# A minibinder against a uracil-DNA glycosylase-like protein

Target, a uracil-DNA glycosylase-like domain-containing protein from the Bacteroidota/Chlorobiota group: MDTKLRLKYGYPLDCNKCDNLNGKPKNISRIDPFHKNGTGLKLLLIGQDPTIFEEPERVNTVLMLKETKGKNGQLRKWLEKELIGTENFDKIEIYATNSVKCQFEKPPTLSNEGPLKFLKPKFEFCKFYLINEIENYKPDIVLTLGETAHKLFSKEIEVMNGKLIGEMKKDFSGNFVKAKIGNVGFYYSPCLHIKTFRVAETYGKQVFDFKKGLNEKLKKPVT

Starting binder, 94 residues: MPLSEMTRAQLRRYLGDLLFDFFSEAGDLVDVPEEEEDEFFDAFNGGGYSPERASRIMSRFFRALIRKRADNRRINRRLRAMLDVAEAMGRARG

This is the structural model for those sequences.
């Protein structure tokens, strides 16, 4: 457990707020946020939750972003080489967290009510950690990864310019909205899961426009 | 519109929309070997396969996922909808 990192950004050291809710939440103390120093813009990545189907103990860092090799390193390699490029990755500061910090006995996507309804009661507690993380980190750019993270986060931010529907298909476009939580302003867009990029690139320009918009934001100061 | 009335191009676009929605919510459930995933996307993109062979490759992929998710009616229903489109692509006019 990286206690210094957790305290710096407001990530919980421990928590029992969801113990009476379905899903047997656990392992928050094992799973650290990811942080990479940089001299450029500040990027925040927000995943859904750290639950995986097999070998839950292999998850020690949010989105497994410390892993650089093999199957476990796929998201790190994709982020660095394909989404933002190695040059941007080396220059920017990155913080990664999840909407809900705990692992559950089964992936929320496999719940009978679906991931959104399963996670929403947990997020009513966990969102305050996320708000603290944003207030301490002060990101320039925020990306949620996947549909459920987008739906949870979009309800908690104030959109200053533009509109969010709260649906990935409608909001994923390369047009970043200007948003805020409290006194912290940032540009926001939902982002697809890594596997979804292969579909969208095949049938449409939506992924191209997103990558172009993201890279333009990463090269410019927030104004 | 019934699937039997759609062209292969229309079916591919429709399957792409269904895949987009599914992977955006449930991409973490697609835990198959990289080679099988790559073969699926090669077939979906039509790279060097006959329509019938591409349909069989994609259908095999969805049936494998359905088997893994046999205990989840919500996910299974979505996977079966995509399987139906993949099968229709093998029969469609191109």
């Amino acid at each position: 457990m990286d206690t210094k990192l957790r305290l710096k950004y407001g990530y919980p050291l421990d928590c029992n707020k969801c113990d009476n809710l379905n899903g047997k939440p656990k392992n928050i103390s094992r799973i650290d946020p990811f942080h990479k120093n940089g001299t450029g813009l500040k990027l925040l990545l927000i995943g859904q939750d750290p639950t995986i189907f097999e070998e839950p103990e292999r998850v020690n860092t949010v989105l497994m972003l410390k892993e650089t090799k093999g199957k476990n390193g796929q998201l790190r390699k994709w982020l660095e080489k394909e989404l933002i490029g190695t040059e941007n990755f080396d220059k920017i500061e990155i913080y990664a967290t999840n909407s809900v910090k705990c692992q559950f006995e089964k992936p929320p996507t496999l719940s009978n009510e679906g991931p959104l309804k399963f996670l929403k009661p947990k997020f009513e507690f966990c969102k305050f950690y996320l708000i603290n993380e944003i207030e301490n980190y002060k990101p320039d750019i925020v990306l949620t990864l996947g549909e459920t993270a987008h739906k949870l986060f979009s309800k908690e931010i104030e959109v200053m310019n533009g509109k969010l529907i709260g649906e990935m298909k409608k909001d994923f476009s390369g047009n970043f909205v200007k948003a805020k939580i409290g006194n912290v302003g940032f540009y926001y867009s939902p982002c697809l899961h890594i596997k979804t990029f292969r579909v969208a690139e095949t049938y449409g320009k939506q992924v191209f426009d997103f990558k172009k918009g993201l890279n333009e934001k990463l090269k410019k100061p927030v104004t | 519109m019934p699937l039997s009335e759609m062209t292969r191009a229309q079916l591919r676009r429709y399957l792409g929309d269904l895949l987009f929605d599914f992977f955006s919510e449930a991409g973490d459930l697609v835990d198959v070997p990289e080679e099988e995933e790559d073969e699926f996307f090669d077939a979906f993109n039509g790279g060097g396969y006959s329509p019938e062979r591409a349909s069989r490759i994609m259908s095999r992929f969805f049936r494998a996922l359905i088997r893994k998710r046999a205990d989840n009616r919500r996910i299974n229903r979505r996977l079966r909808a995509m399987l139906d489109v993949a099968e229709a692509m093998g029969r469609a006019r191109g």

The site centred on the target's stretch from Leu192 to Tyr203, which offered nonpolar surface, hydrogen-bonding groups and the positive charges of Lys195 and Arg198. The binder laid helix 1 against this stretch and the neighbouring Glu147, Met168 and Lys169, while helix 2 faced Lys195 through Thr202. Another patch, around target Thr109 and Leu110, met binder Leu29, Asn72 and Arg74.

All the complexes here were modelled, so structures and binding outcomes alike are predictions rather than measurements. Each round mutated the parent, meaning the best design up to that point.

## The Leu110 patch and the basic residues

Round 1 combined Glu25→Met with Arg69→Tyr and was expected to enhance affinity. Met25 rested on target Pro115, as the glutamate had. In helix 3, Arg69 had only grazed target Leu110, whereas the tyrosine packed against both Leu110 and Phe53, a natural setting for an aromatic ring. Binder Asp28 also gained a hydrogen bond to target His193. The tyrosine looked the likelier contributor, though it was not tested alone. This design became the parent.

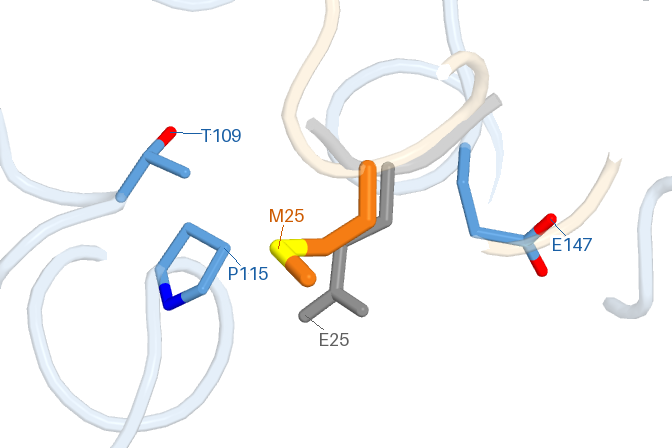
Glu25→Met near target Thr109, Pro115 and Glu147, with the old side chain gray, the new one orange and target residues blue. Each close-up shows one of several predicted models, with close polar atoms joined by dashes; some don't hold up in repeat predictions, and the text doesn't count them.

In round 2, Asp21→Leu and Asp38→Ser were expected to reduce affinity sharply. The aspartates had formed salt bridges with target Lys169 and Arg198, respectively. Leu21 found no stable partner, Ser38 hardly reached Arg198, and hydrogen bonds from binder Ser24 and Asp28 disappeared as well. Losing both charge pairs was a plausible cause, and the parent was kept.

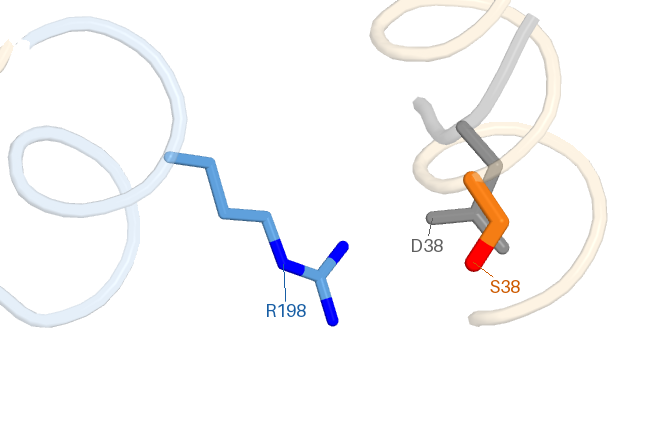
Asp38→Ser beside target Arg198.

Round 3 paired Asp38→Ala with Tyr69→His, and the expected effect was reduced affinity. Alanine could not replace the salt bridge to target Arg198, and the smaller, more polar histidine only brushed target Phe53 and Leu110. Either loss could have mattered, and neither mutation was retained.

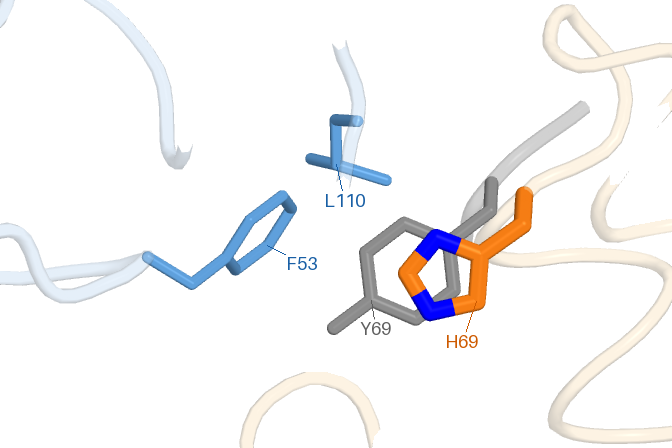
Tyr69→His beside target Phe53 and Leu110.

## Helix 1 against Thr196

Phe23→Leu, alone in round 4, was expected to enhance affinity. The phenylalanine had packed on target Lys195, Thr196 and Val199. Leucine gave up Val199 but kept the other two, and its backbone hydrogen-bonded to Thr196. Binder Asn45 also reached the backbone of target Glu201. Perhaps a smaller hydrophobic group let the helix seat more comfortably. Leu23 was carried forward.

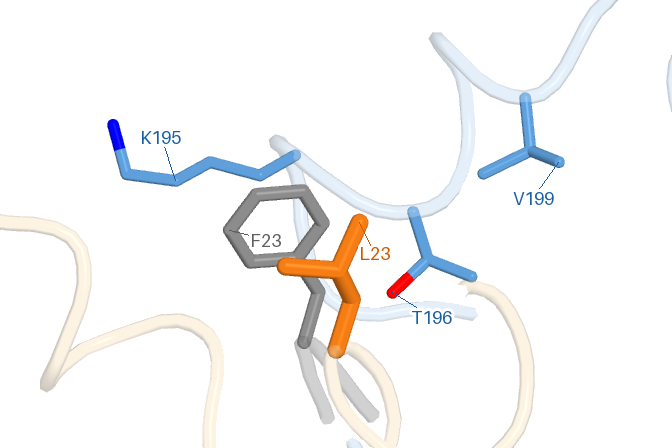
Phe23→Leu among target Lys195, Thr196 and Val199.

Round 5 introduced Ser24→Asn and the reversion Met25→Glu, which together were expected to enhance affinity greatly. Ser24 had used its backbone to hydrogen-bond with target Glu147 and Thr196. Asparagine preserved those bonds, added side-chain hydrogen bonds to Thr196 and the His193 backbone, and packed against Met168, Leu192 and Thr196. Its amide, both donor and acceptor, appeared to fill a space that serine was too short to use. Position 25 stayed on target Pro115, so the contacts pointed to Asn24, although the mutations were not separated. Both entered the parent.

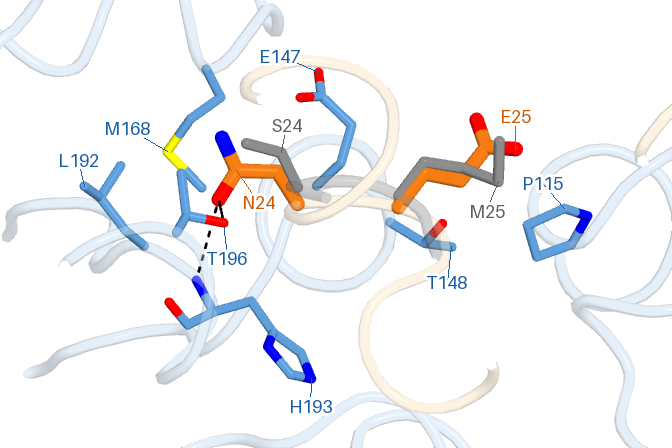
Ser24→Asn and Met25→Glu with target Pro115, Glu147, Met168, Leu192, His193 and Thr196.

## The binder's acidic face and C-terminus

With Glu37→Asp in round 6, affinity was expected to stay about the same. The glutamate had packed on target Lys195 and formed salt bridges with both Lys195 and Arg198. The shorter aspartate kept only the bridge to Lys195, which may have sufficed with binder Asp38 still serving Arg198. The parent kept Glu37.

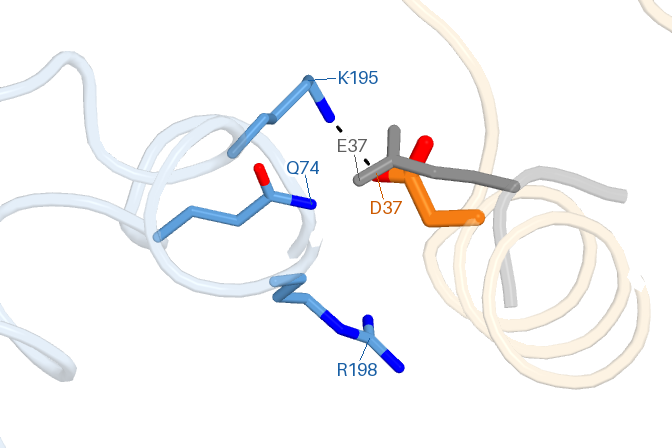
Glu37→Asp near target Gln74, Lys195 and Arg198.

Round 7, Asp28→Leu with Asp38→Gln, was expected to reduce affinity. Asp28 had hydrogen-bonded to target His193 through both backbone and side chain, and leucine traded this for packing on target Phe53 and Pro107. Gln38 still hydrogen-bonded to target Arg198, but without a complementary charge. The new nonpolar contact apparently did not repay the polar losses, and the pair was dropped.

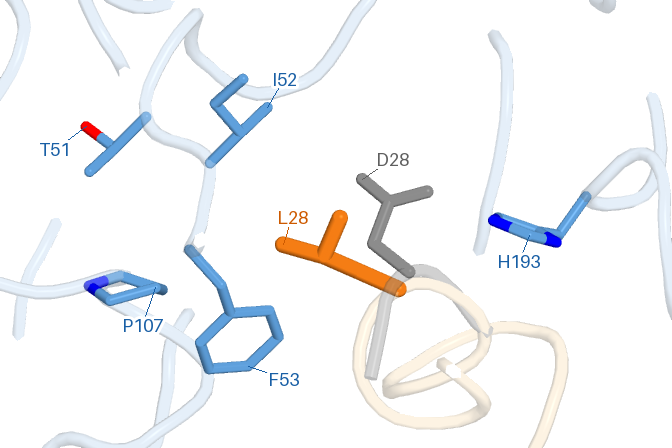
Asp28→Leu near target Phe53, Pro107 and His193.

Arg93→Lys in round 8 was expected to leave affinity essentially unchanged. Neither side chain made a lasting contact with the target from this spot near the binder's C-terminus, and the parent stood.

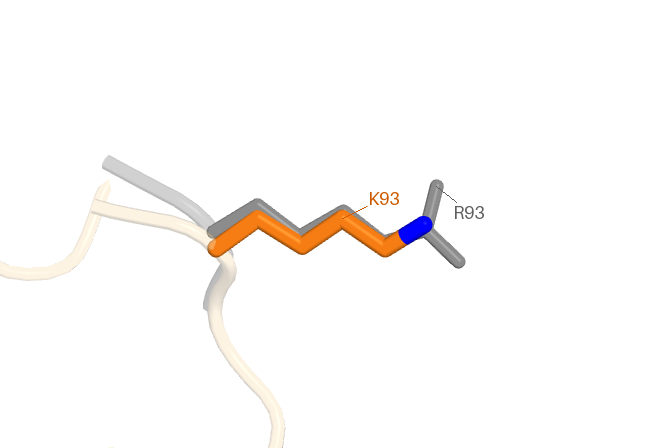
Arg93→Lys, with no target residue close enough to draw.

## Along helix 1 and across to helix 3

In round 9, Leu23→Gln was expected to reduce affinity. Glutamine lay against target Lys195 and Thr196 just as leucine had, so the contacts alone did not explain the result. A polar amide may have paid to shed water there without gaining a hydrogen bond in return. Leucine stayed.

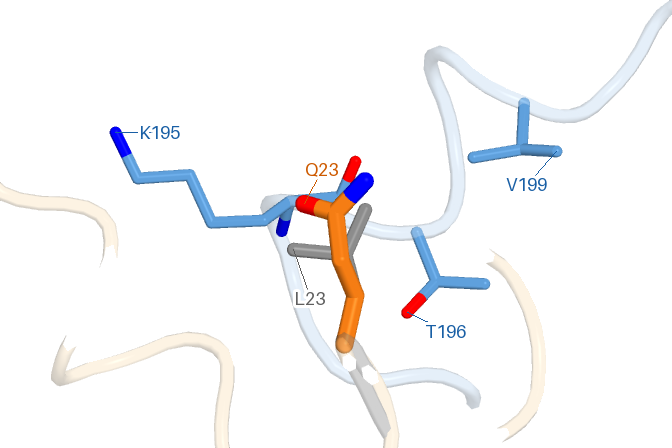
Leu23→Gln beside target Lys195, Thr196 and Val199.

Round 10 brought Asp17→Val and Asn24→Arg, with an expected reduction in affinity. Val17 lost the aspartate's hydrogen bond to target Tyr203 and only skimmed Thr202. Arg24 formed a salt bridge with target Glu147, but gave up the asparagine's hydrogen bonds and placed a positive charge near target Lys169. Binder Phe20 and Asp21 both lost hold of that lysine, suggesting that the long, basic side chain disturbed its neighbours. The parent was unchanged.

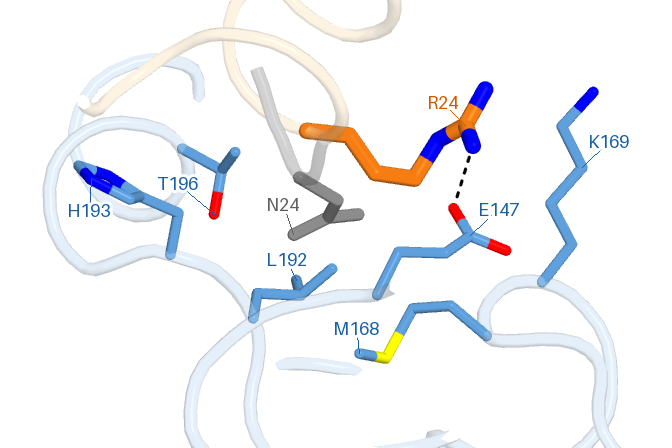
Asn24→Arg among target Glu147, Met168, Lys169, Leu192, His193 and Thr196.

Ala26→Lys and Tyr69→Phe, in round 11, were expected to reduce affinity by a wide margin. Where alanine had scarcely met target Thr109, lysine packed on it and hydrogen-bonded to its backbone. Phe69 covered target Phe53 and Leu110, while the parent's tyrosine by now packed only on Leu110. Despite these additions, binder Asn24 lost its packing on target Leu192 and its side-chain bond to Thr196, though it gained one to Glu147, and binder Asp28 lost its backbone bond to target His193. The lysine may have pushed helix 1 out of position. The pair was discarded.

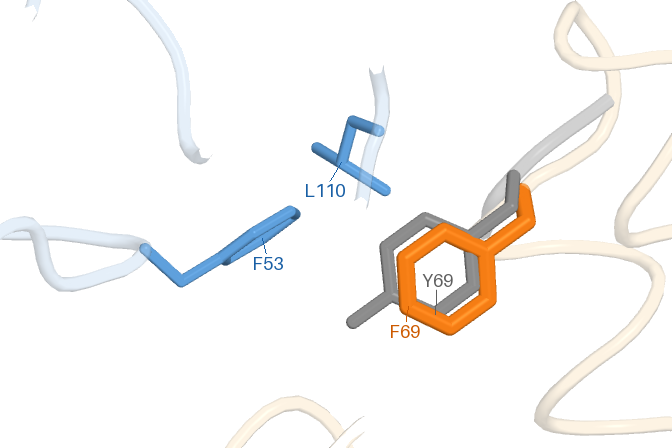
Tyr69→Phe beside target Phe53 and Leu110.

Round 12 tried Asp17→Trp and Leu19→Trp, for which a large reduction in affinity was expected. Trp17 forfeited the hydrogen bond to target Tyr203 and made only a glancing contact with Thr202. Trp19 packed on target Val199, which leucine had merely brushed, but binder Phe20 came away from target Met168. Two bulky rings may have been more than this stretch could accommodate, and neither was kept.

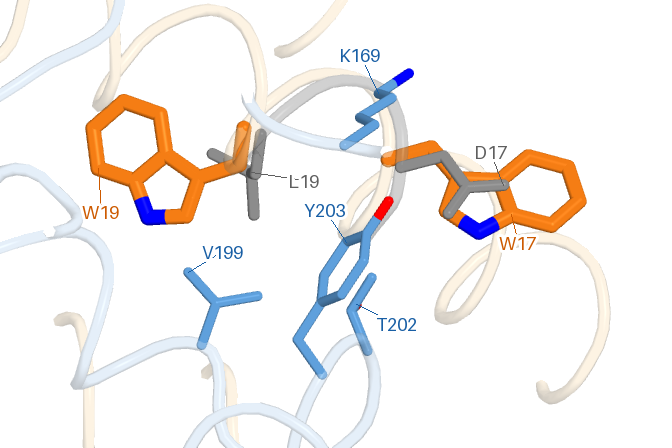
Asp17→Trp and Leu19→Trp near target Lys169, Val199, Thr202 and Tyr203.

For round 13, Phe20→Glu with Asp31→Glu, little change in affinity was expected. Phe20 had packed on target Met168, Lys169, Leu192, Thr196 and Tyr203. Glutamate kept the last two, added Val199 and hydrogen-bonded to Thr202, while binder Asp17 lost its bond to Tyr203. In the loop after helix 1, Glu31 exchanged a salt bridge with target Lys71 for one with Arg58 and hydrogen-bonded to the backbone of Phe53 and Glu54, though it remained near Glu54's negative charge. Gains and losses may have cancelled, and the parent was retained.

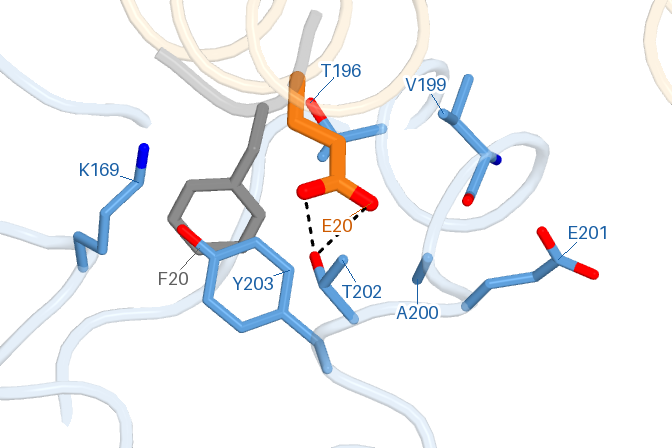
Phe20→Glu near target Lys169, Thr196, Val199, Thr202 and Tyr203.

## Contacts with Arg198, Lys169 and the Thr109 region

Phe41→Val in round 14 was expected to have little effect on affinity. Both side chains packed from helix 2 onto target Arg198, so the aromatic ring seemed dispensable. With no gain, Phe41 remained.

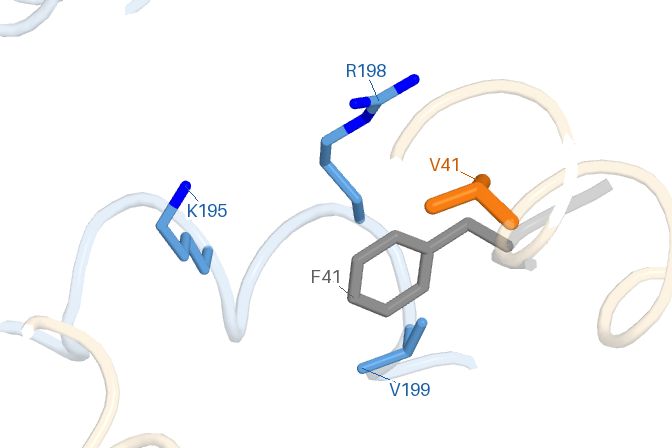
Phe41→Val beside target Lys195, Arg198 and Val199.

Round 15 made the mutation Asp21→Glu, and the expected affinity was about level with the parent's. The salt bridge to target Lys169 survived, presumably because a flexible lysine can meet either acid. Asp21 was kept.

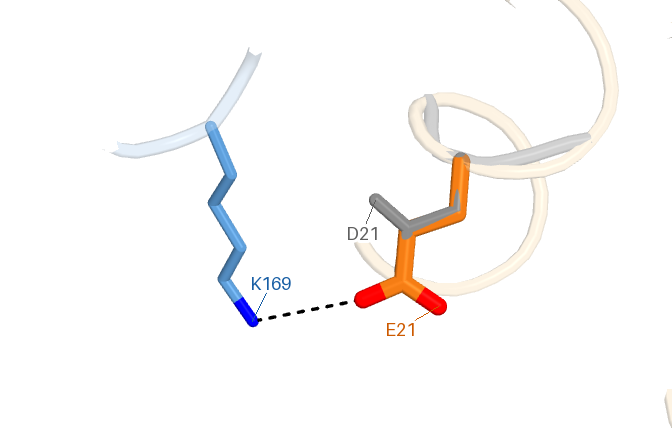
Asp21→Glu facing target Lys169.

In round 16, Arg74→Ser was expected to make no real difference to affinity. From helix 4, the arginine had hydrogen-bonded to the backbone of target Thr109 and Ser111 and packed on Gly114, and serine kept none of this. Those contacts may have been worth little because water competes well for such partners. The mutation was not adopted.

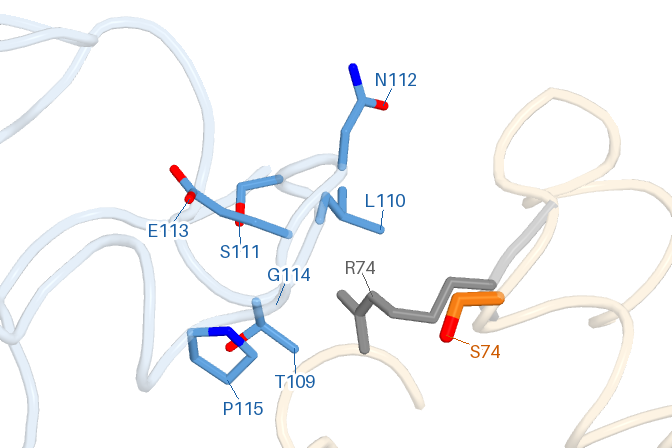
Arg74→Ser beside the target segment from Thr109 to Pro115.

Round 17 combined Met6→Leu with Tyr69→Phe, and affinity was expected to hold roughly steady. Position 6 had no stable target contact before or after. Phe69 kept the tyrosine's packing on target Leu110 and added Phe53. The hydroxyl thus appeared unnecessary, making Lys26 the likelier cause of the loss in round 11. The parent stayed in place.

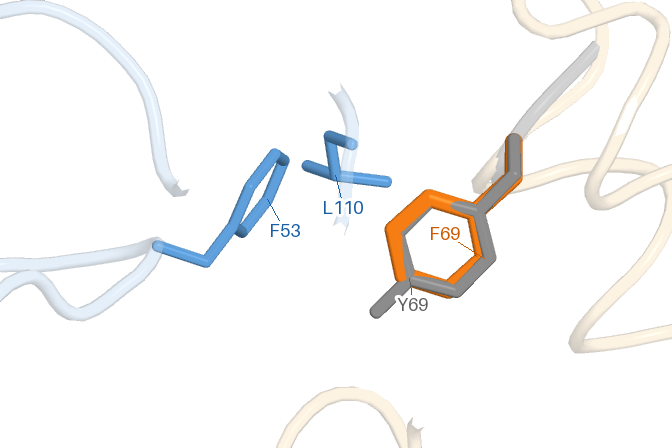
Tyr69→Phe against target Phe53 and Leu110.

## The complex as a whole

The best design came from round 5 and differed from the start by Phe23→Leu, Ser24→Asn and Arg69→Tyr. Its interface was modelled with confidence, and it was expected to have much higher affinity than the starting binder.

Its sequence: MPLSEMTRAQLRRYLGDLLFDFLNEAGDLVDVPEEEEDEFFDAFNGGGYSPERASRIMSRFFRALIRKYADNRRINRRLRAMLDVAEAMGRARG

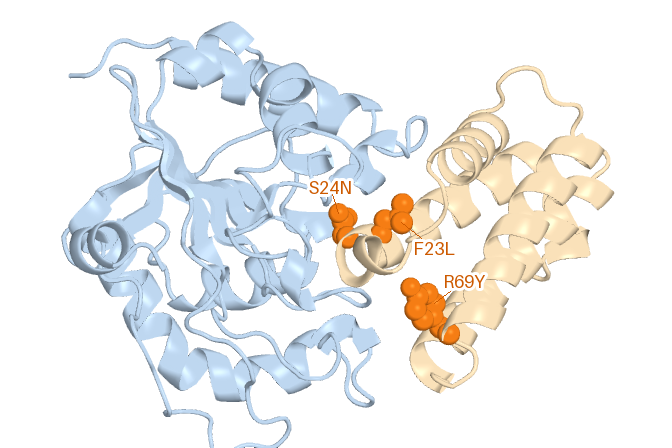
The final complex, with the target pale blue, the binder pale orange and side chains that differ from the start as orange spheres.

The predictions favored a binder anchored by the middle of helix 1. Position 23 preferred a medium-sized hydrophobic side chain against target Lys195 and Thr196, with leucine ahead of both phenylalanine and glutamine. At 24, the favored designs had a compact, neutral amide bonded to target His193 and Thr196. Around this centre they kept Asp28 on target His193, an acid of either length at 21 for Lys169, acids at 37 and 38 for Lys195 and Arg198, and tyrosine or phenylalanine at 69 on Leu110. Positions 41, 74 and 93 tolerated the replacements tried.

The changes to avoid, mostly inferred from paired mutations, were removing the charge at 21 or 38, placing long basic side chains at 24 or 26, and putting tryptophans at 17 and 19. New contacts did not raise predicted affinity when they came at the expense of the hydrogen bonds around target His193 and Thr196.